The target is bacterial translation initiation factor IF-1, a small protein that helps start protein synthesis on the ribosome.

Target sequence: MAKEDCIEMQGTILETLPNTMFRVELENGHVVTAHISGKMRKNYIRILTGDKVTVEMTPYDLSKGRIIFRSR

Starting antibody Fv: VH: QVQLVQSGAEVKKPGASVKVSCKGSGYNFKLHLVHWVRQAPGQRLEWIGEILPLFRRTKYNQKFKGRVTLTVDISASTAYMELSSLRSEDTAVYYCARFLGLGDVIAIDIWGQGTLVTVSS VL: DVVMTQSPLSLPVTPGEPASISCRSSQSLVFSDGGRALNWYLQKPGQSPQLLIYGASNRFSGVPDRFSGSGSGTDFTLKISRVEAEDVGVYYCMQTSENPFTFGQGTKVEIK

A model of the two together, with the target as the first chain:
């Protein structure tokens, strides 16, 4: 379904923002505001500036994303 | 004001290729899907494909597989559709269109003025 | 591909009277969250299509309130409460539930 369409891309955390949000620079230089996934929140994953993350975005709004994975 | 301005009409012979341009203005071009749709005389609108400029990610209607290529020039805020191996059945008005996401809503909201491509011997 | 079927294909109307256009899809256009992947467009003579209704029932910005959309599942309706001369043209429904996106045949509304 078109609504389920998504883009996943690696990025680096630039800064932490209020309300468990983050500014993330993607591999292509695009910067998004992203929140952590509910799964990561439930597992108390801490995300810090400089962390490498995977961001999920909808092709319909590339200003926002969801962090679904953290690697160090 | 949001606009999509297309290149002018083209007349082509069978077997040739055509490349239609679509310049976007008044919005952040790289962040929004560009769709391509055509309308042959007296026929319904037909979706050709889409490109997401920021990622250059394309999706195509399988009907056009192998004959259509969508590209972008982000610095010029311009999308291109190239259709090869033209046939008389490809005679149509070709539109580019912006796709707008509004929360849960998925819709094309702004259309270019259309480009007539005529394929004749 | 999702097949979209409109009726009627031709709709002559008297100004001031209501008009109703049906659109049926070959499969459900309802997302799991209840959103509906059905849009309505008007193509006035000599113009590009313009968005009227999105998500089955939401009027796009600037669209007069005489236009309304309804329906769910596979059956959708566009209504014009009182047709005006500026409403003439070809109306299309479009599904966005899956690629390729597909359109109905169009309904030509004209003043009789």
């Amino acid at each position: 379904m078109a609504k389920e369409d998504c883009i996943e891309m690696q990025g680096t955390i630039l800064e932490t923002l209020p309300n468990t949000m983050f500014r993330v620079e993607l591999e292509n230089g695009h910067v998004v505001t992203a929140h952590i996934s509910g799964k990561m929140r439930k597992n108390y994953i801490r995300i810090l500036t400089g962390d490498k993350v995977t961001v999920e975005m909808t092709p319909y709004d590339l200003s926002k994303g969801r962090i679904i994975f953290r690697s160090r | 004001q949001v606009q999509l301005v297309q290149s002018g009409a083209e007349v082509k012979k069978p077997g040739a290729s055509v490349k239609v341009s679509c310049k976007g203005s008044g919005y952040n071009f790289k962040l929004h899907l560009v769709h391509w749709v055509r309308q042959a005389p007296g026929q319904r609108l037909e979706w050709i494909g889409e490109i997401l400029p920021l990622f250059r990610r394309t999706k195509y209607n399988q009907k056009f597989k192998g004959r259509v290529t969508l590209t972008v020039d982000i610095s010029a805020s311009t999308a291109y559709m190239e259709l090869s191996s033209l046939r008389s059945e490809d005679t149509a008005v070709y539109y580019c269109a912006r796709f707008l996401g509004l929360g849960d809503v998925i819709a094309i909201d702004i259309w270019g003025q259309g480009t007539l491509v005529t394929v004749s011997s | 591909d999702v097949v979209m079927t409109q009726s009627p294909l031709s709709l002559p109307v008297t100004p001031g009277e209501p008009a109703s256009i049906s659109c049926r899809s070959s499969q459900s256009l309802v997302f799991s969250d209840g959103g509906r992947a059905l849009n309505w467009y008007l193509q006035k003579p000599g113009q590009s299509p313009q968005l009227l209704i999105y998500g089955a029932s939401n009027r796009f910005s600037g669209v007069p309130d005489r236009f309304s959309g309804s329906g769910s599942g596979t059956d959708f309706t566009l209504k014009i409460s009182r047709v005006e001369a500026e409403d003439v043209g070809v109306y299309y429904c479009m599904q966005t539930s899956e690629n390729p996106f597909t359109f109905g045949q169009g309904t030509k509304v004209e003043i009789k």

The site combines the target's N-terminal segment (M1, A2 and the charged K3 and D5) with a largely nonpolar patch around I7, M9, H30, P59, Y60 and L62. Binder residues carry a VH or VL label, and numbering is sequential along each chain. All structures and outcomes here are computed, not measured. Each design is compared with the template, the best design so far, which is initially the starting Fv.

## Design 1: VH D104S

When introduced into this binder, VH D104S is predicted to impair binding. In the template, this CDR-H3 aspartate lies against target K3 and forms a salt bridge with it. The variant has no reliable pose, but losing the negative charge beside the lysine is a plausible cause.

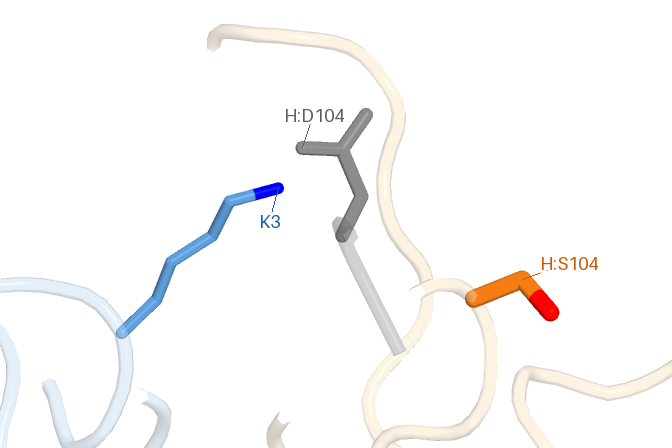
VH D104S overlaid on the template's pose near target K3, with the old side chain gray, the new one orange and the target blue. Only one of the repeated predictions is pictured each time, with dashes for its possible hydrogen bonds; the text counts only contacts that most of the models share.

## Design 2: VH L33F/F99L

When VH L33F/F99L is introduced, the modelled complex is weaker. Both original residues contact target Y60, and VH L33 also meets target P59. Exchanging the aromatic and aliphatic side chains preserves hydrophobicity, so shape may be the problem, although the new contacts are uncertain and the two effects cannot be separated.

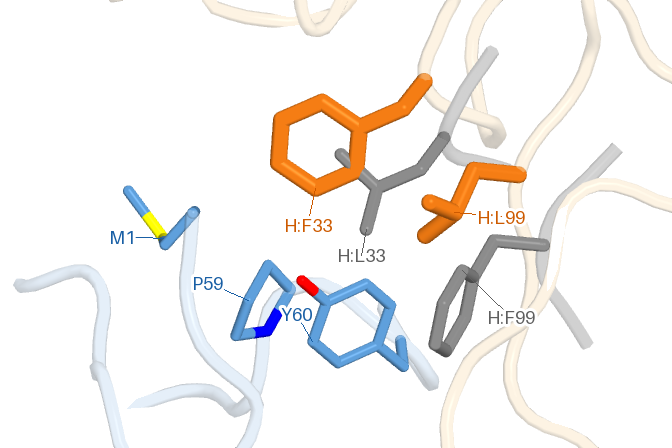
VH L33F/F99L with target M1, P59 and Y60.

## Design 3: VH E50D/L52E, VL D33I

VH E50D/L52E with VL D33I leaves a far weaker predicted binder. In the template, VH E50 sits near the like-charged target D5, VH L52 covers target I7, P59 and L62, and VL D33 pairs with target K3. The variant cannot be placed with confidence. A charge on the nonpolar patch and a lost salt bridge could both contribute.

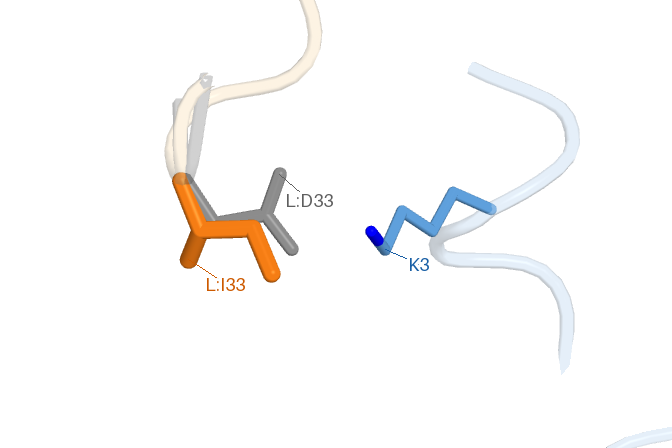
VL D33I overlaid on the template's pose, with target K3.

## Design 4: VH L54M/F55R

On this prediction, VH L54M/F55R would make binding weaker. In CDR-H2, VH L54 rests on target H30 and L62, and VH F55 on target I7, M9 and L62. Arginine seems poorly suited to those nonpolar neighbors, but the variant's geometry is unresolved and the methionine may share the cost.

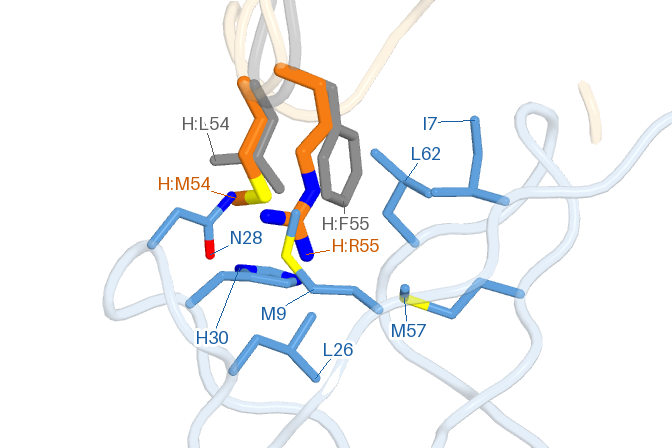
VH L54M/F55R overlaid on the template's pose, with target residues including I7, M9, H30 and L62.

## Design 5: VH L31D/F99Y, VL D33Y

Taken as a set, VH L31D/F99Y and VL D33Y appear to disfavor binding in the model. The original residues contact target H30, Y60 and K3, respectively. The mutations make two packing residues more polar and remove a salt-bridging carboxylate. With no dependable pose, it is unclear which matters most.

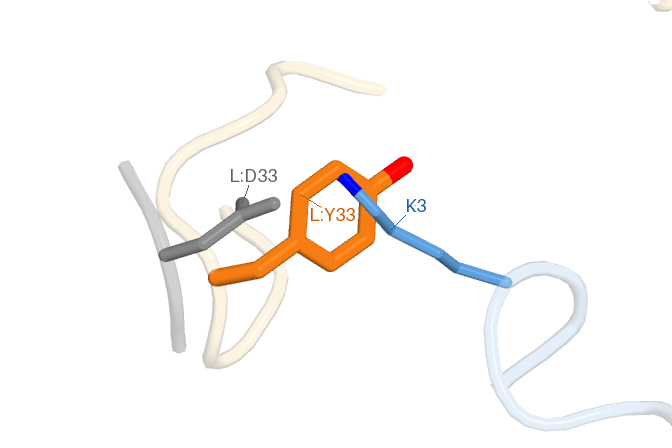
VL D33Y overlaid on the template's pose, with target K3.

## Design 6: VH L54I/F99Y, VL F31W

In this binder, VH L54I/F99Y with VL F31W impairs predicted binding. VH L54 originally contacts target H30 and L62, VH F99 meets target Y60, and VL F31 lies against target M1 and K3. All three mutations are conservative, which hints at sensitivity to branching or bulk, but no trustworthy structure shows where.

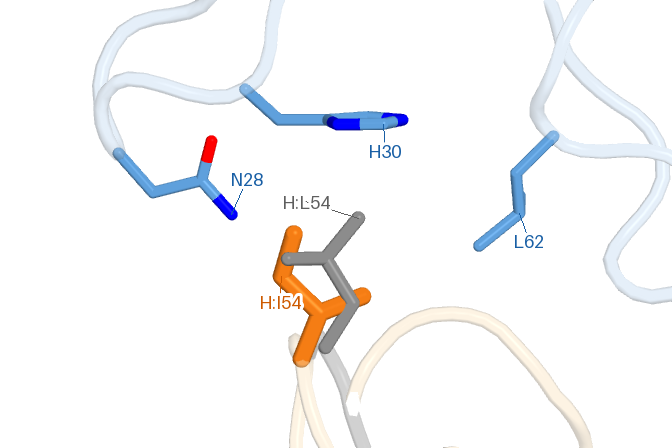
VH L54I with target N28, H30 and L62.

## Design 7: VL F31M

When VL F31M is introduced, the computed complex is about as tight as before. The CDR-L1 phenylalanine contacts target M1 and K3, whereas methionine only grazes K3. The ring's packing therefore seems to add little in this background. The template keeps phenylalanine.

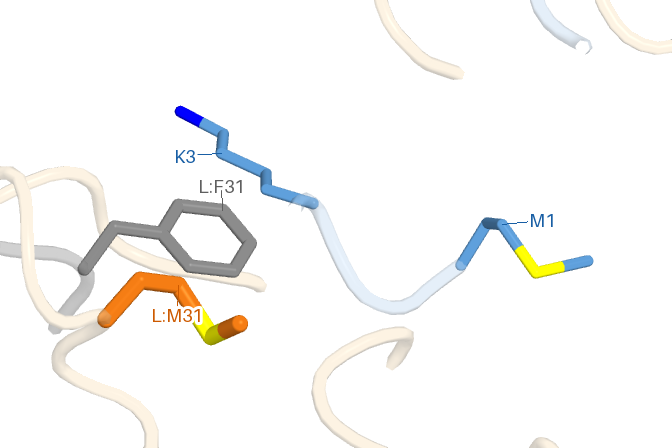
VL F31M with target M1 and K3.

## Design 8: VH F55M

VH F55M is predicted to leave the Fv a far weaker binder. The phenylalanine spans target I7, M9 and L62, and the variant has no reliable placement. Methionine is also nonpolar, so this single mutation suggests that the patch needs the broad, rigid surface of a ring.

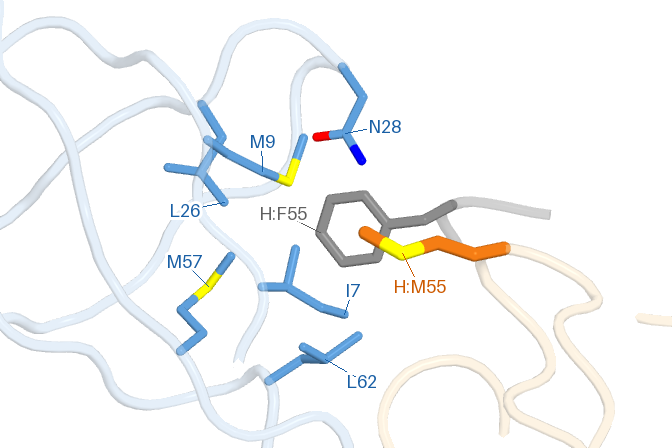
VH F55M with target residues including I7, M9, M57 and L62.

## Design 9: VH L100R

On this prediction, VH L100R would make binding stronger. The CDR-H3 leucine has no consistent target contact, and arginine only brushes target Y60, while VH L106's predecessor in the sequence is unchanged and VH I106 loses its contact with target K3. These contacts do not explain the gain. The design becomes the template.

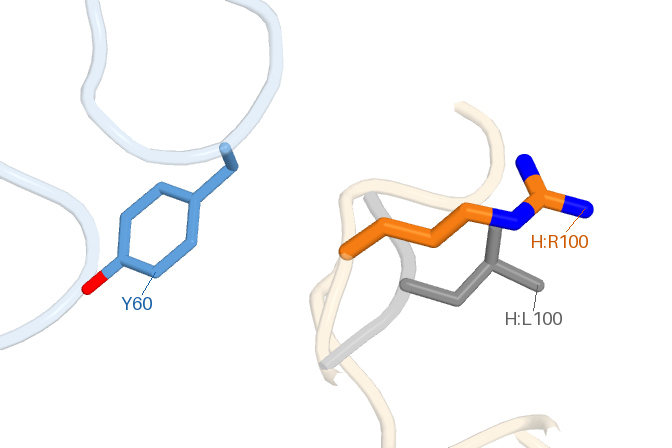
VH L100R with target Y60.

## Design 10: VH L54D, VL D33E

Taken together, VH L54D and VL D33E appear to strongly disfavor modelled binding. Aspartate puts a charge where leucine meets target H30 and L62. Glutamate keeps the charge that pairs with target K3 but extends its reach. Either could disturb the interface, and the resulting pose is too uncertain to tell.

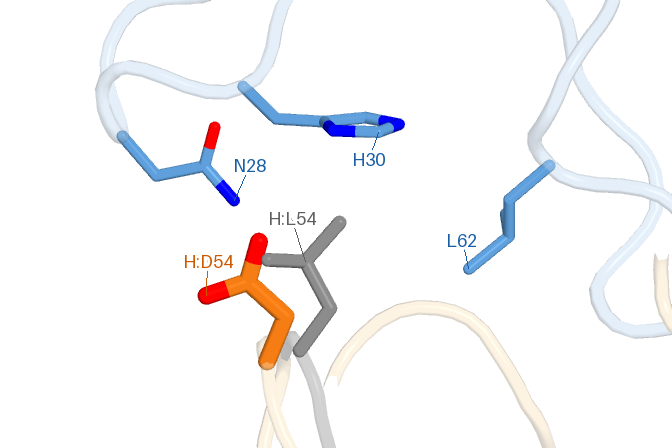
VH L54D with target N28, H30 and L62.

## Design 11: VH L54V/I106T, VL F31M

When introduced into the template, VH L54V/I106T with VL F31M is expected to impair binding. VH V54 keeps target H30 but loses L62, which VH L31 now contacts. VH T106 retains target Y60, and VL M31 keeps target K3 but loses M1. The backbone hydrogen bond between VL S97 and target A2 also disappears. Since VL F31M alone is about neutral on the earlier template, the VH mutations are the likelier cause.

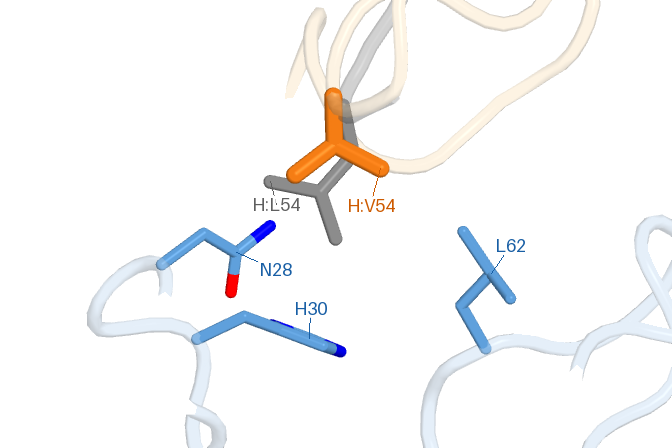
VH L54V with target N28, H30 and L62.

## Design 12: VH G101L, VL S97L

When VH G101L and VL S97L are introduced, the predicted complex is tighter. In CDR-L3, VL L97 keeps the backbone hydrogen bond to target A2 and adds packing against M1. VH L101 gives up glycine's backbone hydrogen bond with target Y60 for a marginal contact. Elsewhere, VH F55 gains target M57 and VH R57 gains target I7. The extra nonpolar contact may explain the result, and both mutations join the template.

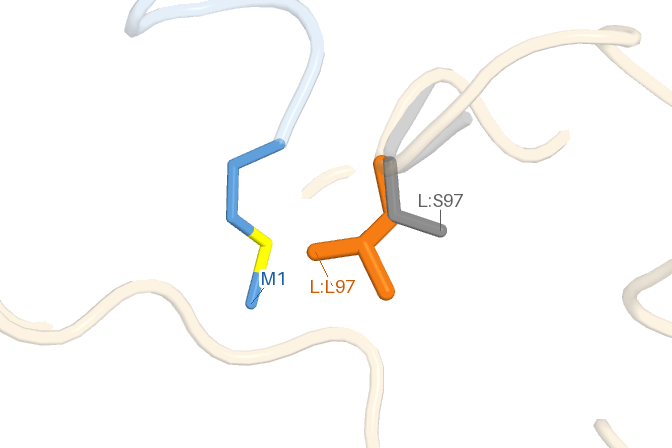
VL S97L with target M1.

## Design 13: VH L33I/I106L, VL L97F

VH L33I/I106L with VL L97F leaves a stronger binder in the calculation. VH I33 still meets target Y60, while VH L106 keeps target A2 and Y60 but drops K3. VL F97 preserves the packing on target M1 and the backbone bond to A2. No new partner explains the gain, though a closer fit is possible. All three mutations are carried forward.

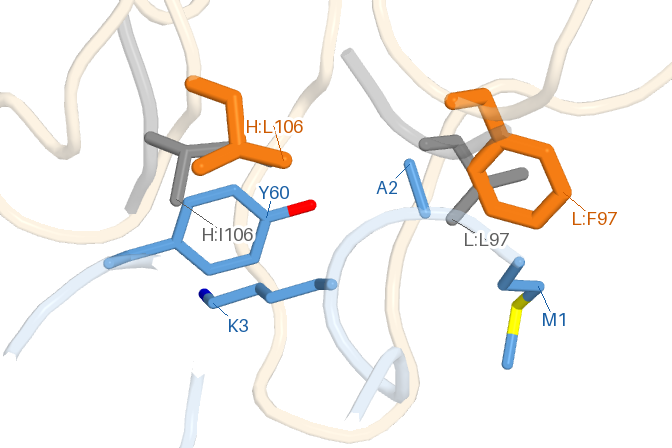
VH I106L and VL L97F with target M1, A2, K3 and Y60.

## Design 14: VH L52Q/L54G

On this prediction, VH L52Q/L54G would make binding far weaker. The two leucines together cover target H30, P59 and L62, and VH L54 also has a backbone hydrogen bond to target N28. No convincing pose emerges for the variant. Polar glutamine and side-chain-free glycine probably strip away much of the loop's hydrophobic contact.

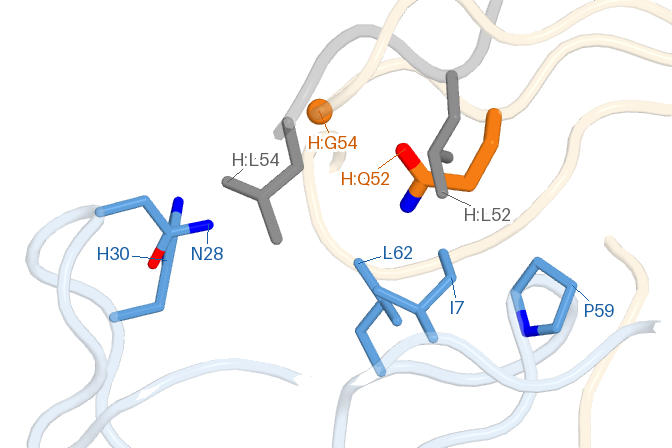
VH L52Q/L54G with target I7, N28, H30, P59 and L62.

## Design 15: VH L52I/L101R, VL F97G

Taken as a group, VH L52I/L101R and VL F97G appear to sharply disfavor computed binding. VH I52 keeps target P59 but loses L62. VH R101, like the leucine, makes only glancing contacts, now with target M1, T58 and Y60. VL G97 loses both the packing on target M1 and the bond to A2, merely skimming K3. VH L106 picks up target M1, while VH R57 loses target I7. Losses on both parts of the site plausibly add up.

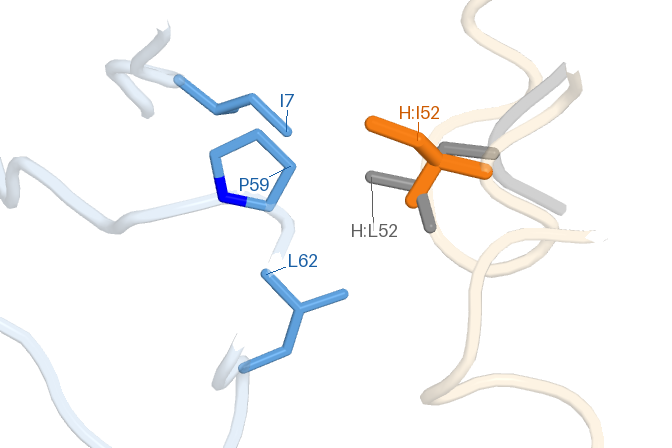
VH L52I with target I7, P59 and L62.

## Design 16: VH L101Y, VL G35S/F97L

When introduced into this binder, VH L101Y with VL G35S/F97L improves predicted binding. VH Y101 packs against target K3 and Y60, which leucine scarcely reaches. VL S35 adds a hydrogen bond to target K3 where glycine has no regular contact, and VL L97 preserves the interactions with target M1 and A2. The additions may outweigh two losses, the VH L54 bond to target N28 and a VH F55 contact with target L26. All three mutations are kept.

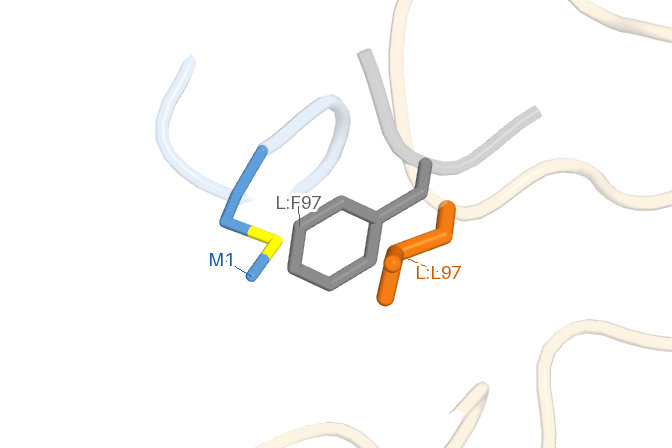
VL F97L with target M1.

## Overall result

Design 16 is the best overall, with a confidently modelled interface and far better predicted binding than the start. Its net mutations are VH L33I/L100R/G101Y/I106L and VL G35S/S97L.

Final sequence: VH: QVQLVQSGAEVKKPGASVKVSCKGSGYNFKLHIVHWVRQAPGQRLEWIGEILPLFRRTKYNQKFKGRVTLTVDISASTAYMELSSLRSEDTAVYYCARFRYLGDVLAIDIWGQGTLVTVSS VL: DVVMTQSPLSLPVTPGEPASISCRSSQSLVFSDGSRALNWYLQKPGQSPQLLIYGASNRFSGVPDRFSGSGSGTDFTLKISRVEAEDVGVYYCMQTLENPFTFGQGTKVEIK

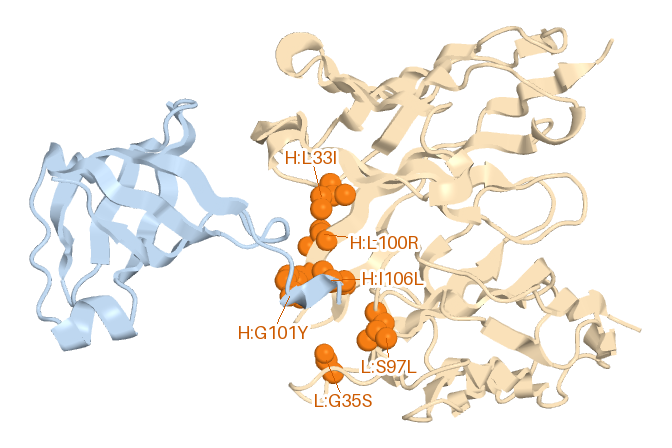
The final complex, with the target pale blue, the binder pale orange and side chains that differ from the start as orange spheres.

The predictions favor a hydrophobic CDR-H2 over the target's nonpolar patch, with leucines at VH 52 and 54 and, most clearly, phenylalanine at VH 55. Around target Y60, they favor the aliphatic and aromatic set of VH I33, F99, Y101 and L106. Arginine is preferred to leucine at VH 100, for no evident structural reason.

At the target's N-terminus, the favored arrangement surrounds K3 with acidic VH D104 and VL D33 and polar VL S35. Leucine or phenylalanine at VL 97 covers target M1 while its backbone bonds to A2. VH R57 and K59 form salt bridges with target D5, though neither is varied here.

The predictions argue against methionine at VH 55 and serine at VH 104. On the less direct evidence of combined mutations, they also disfavor charged, polar, smaller or beta-branched replacements for the CDR-H2 hydrophobic residues, substitutions at VL D33, and glycine at VL 97.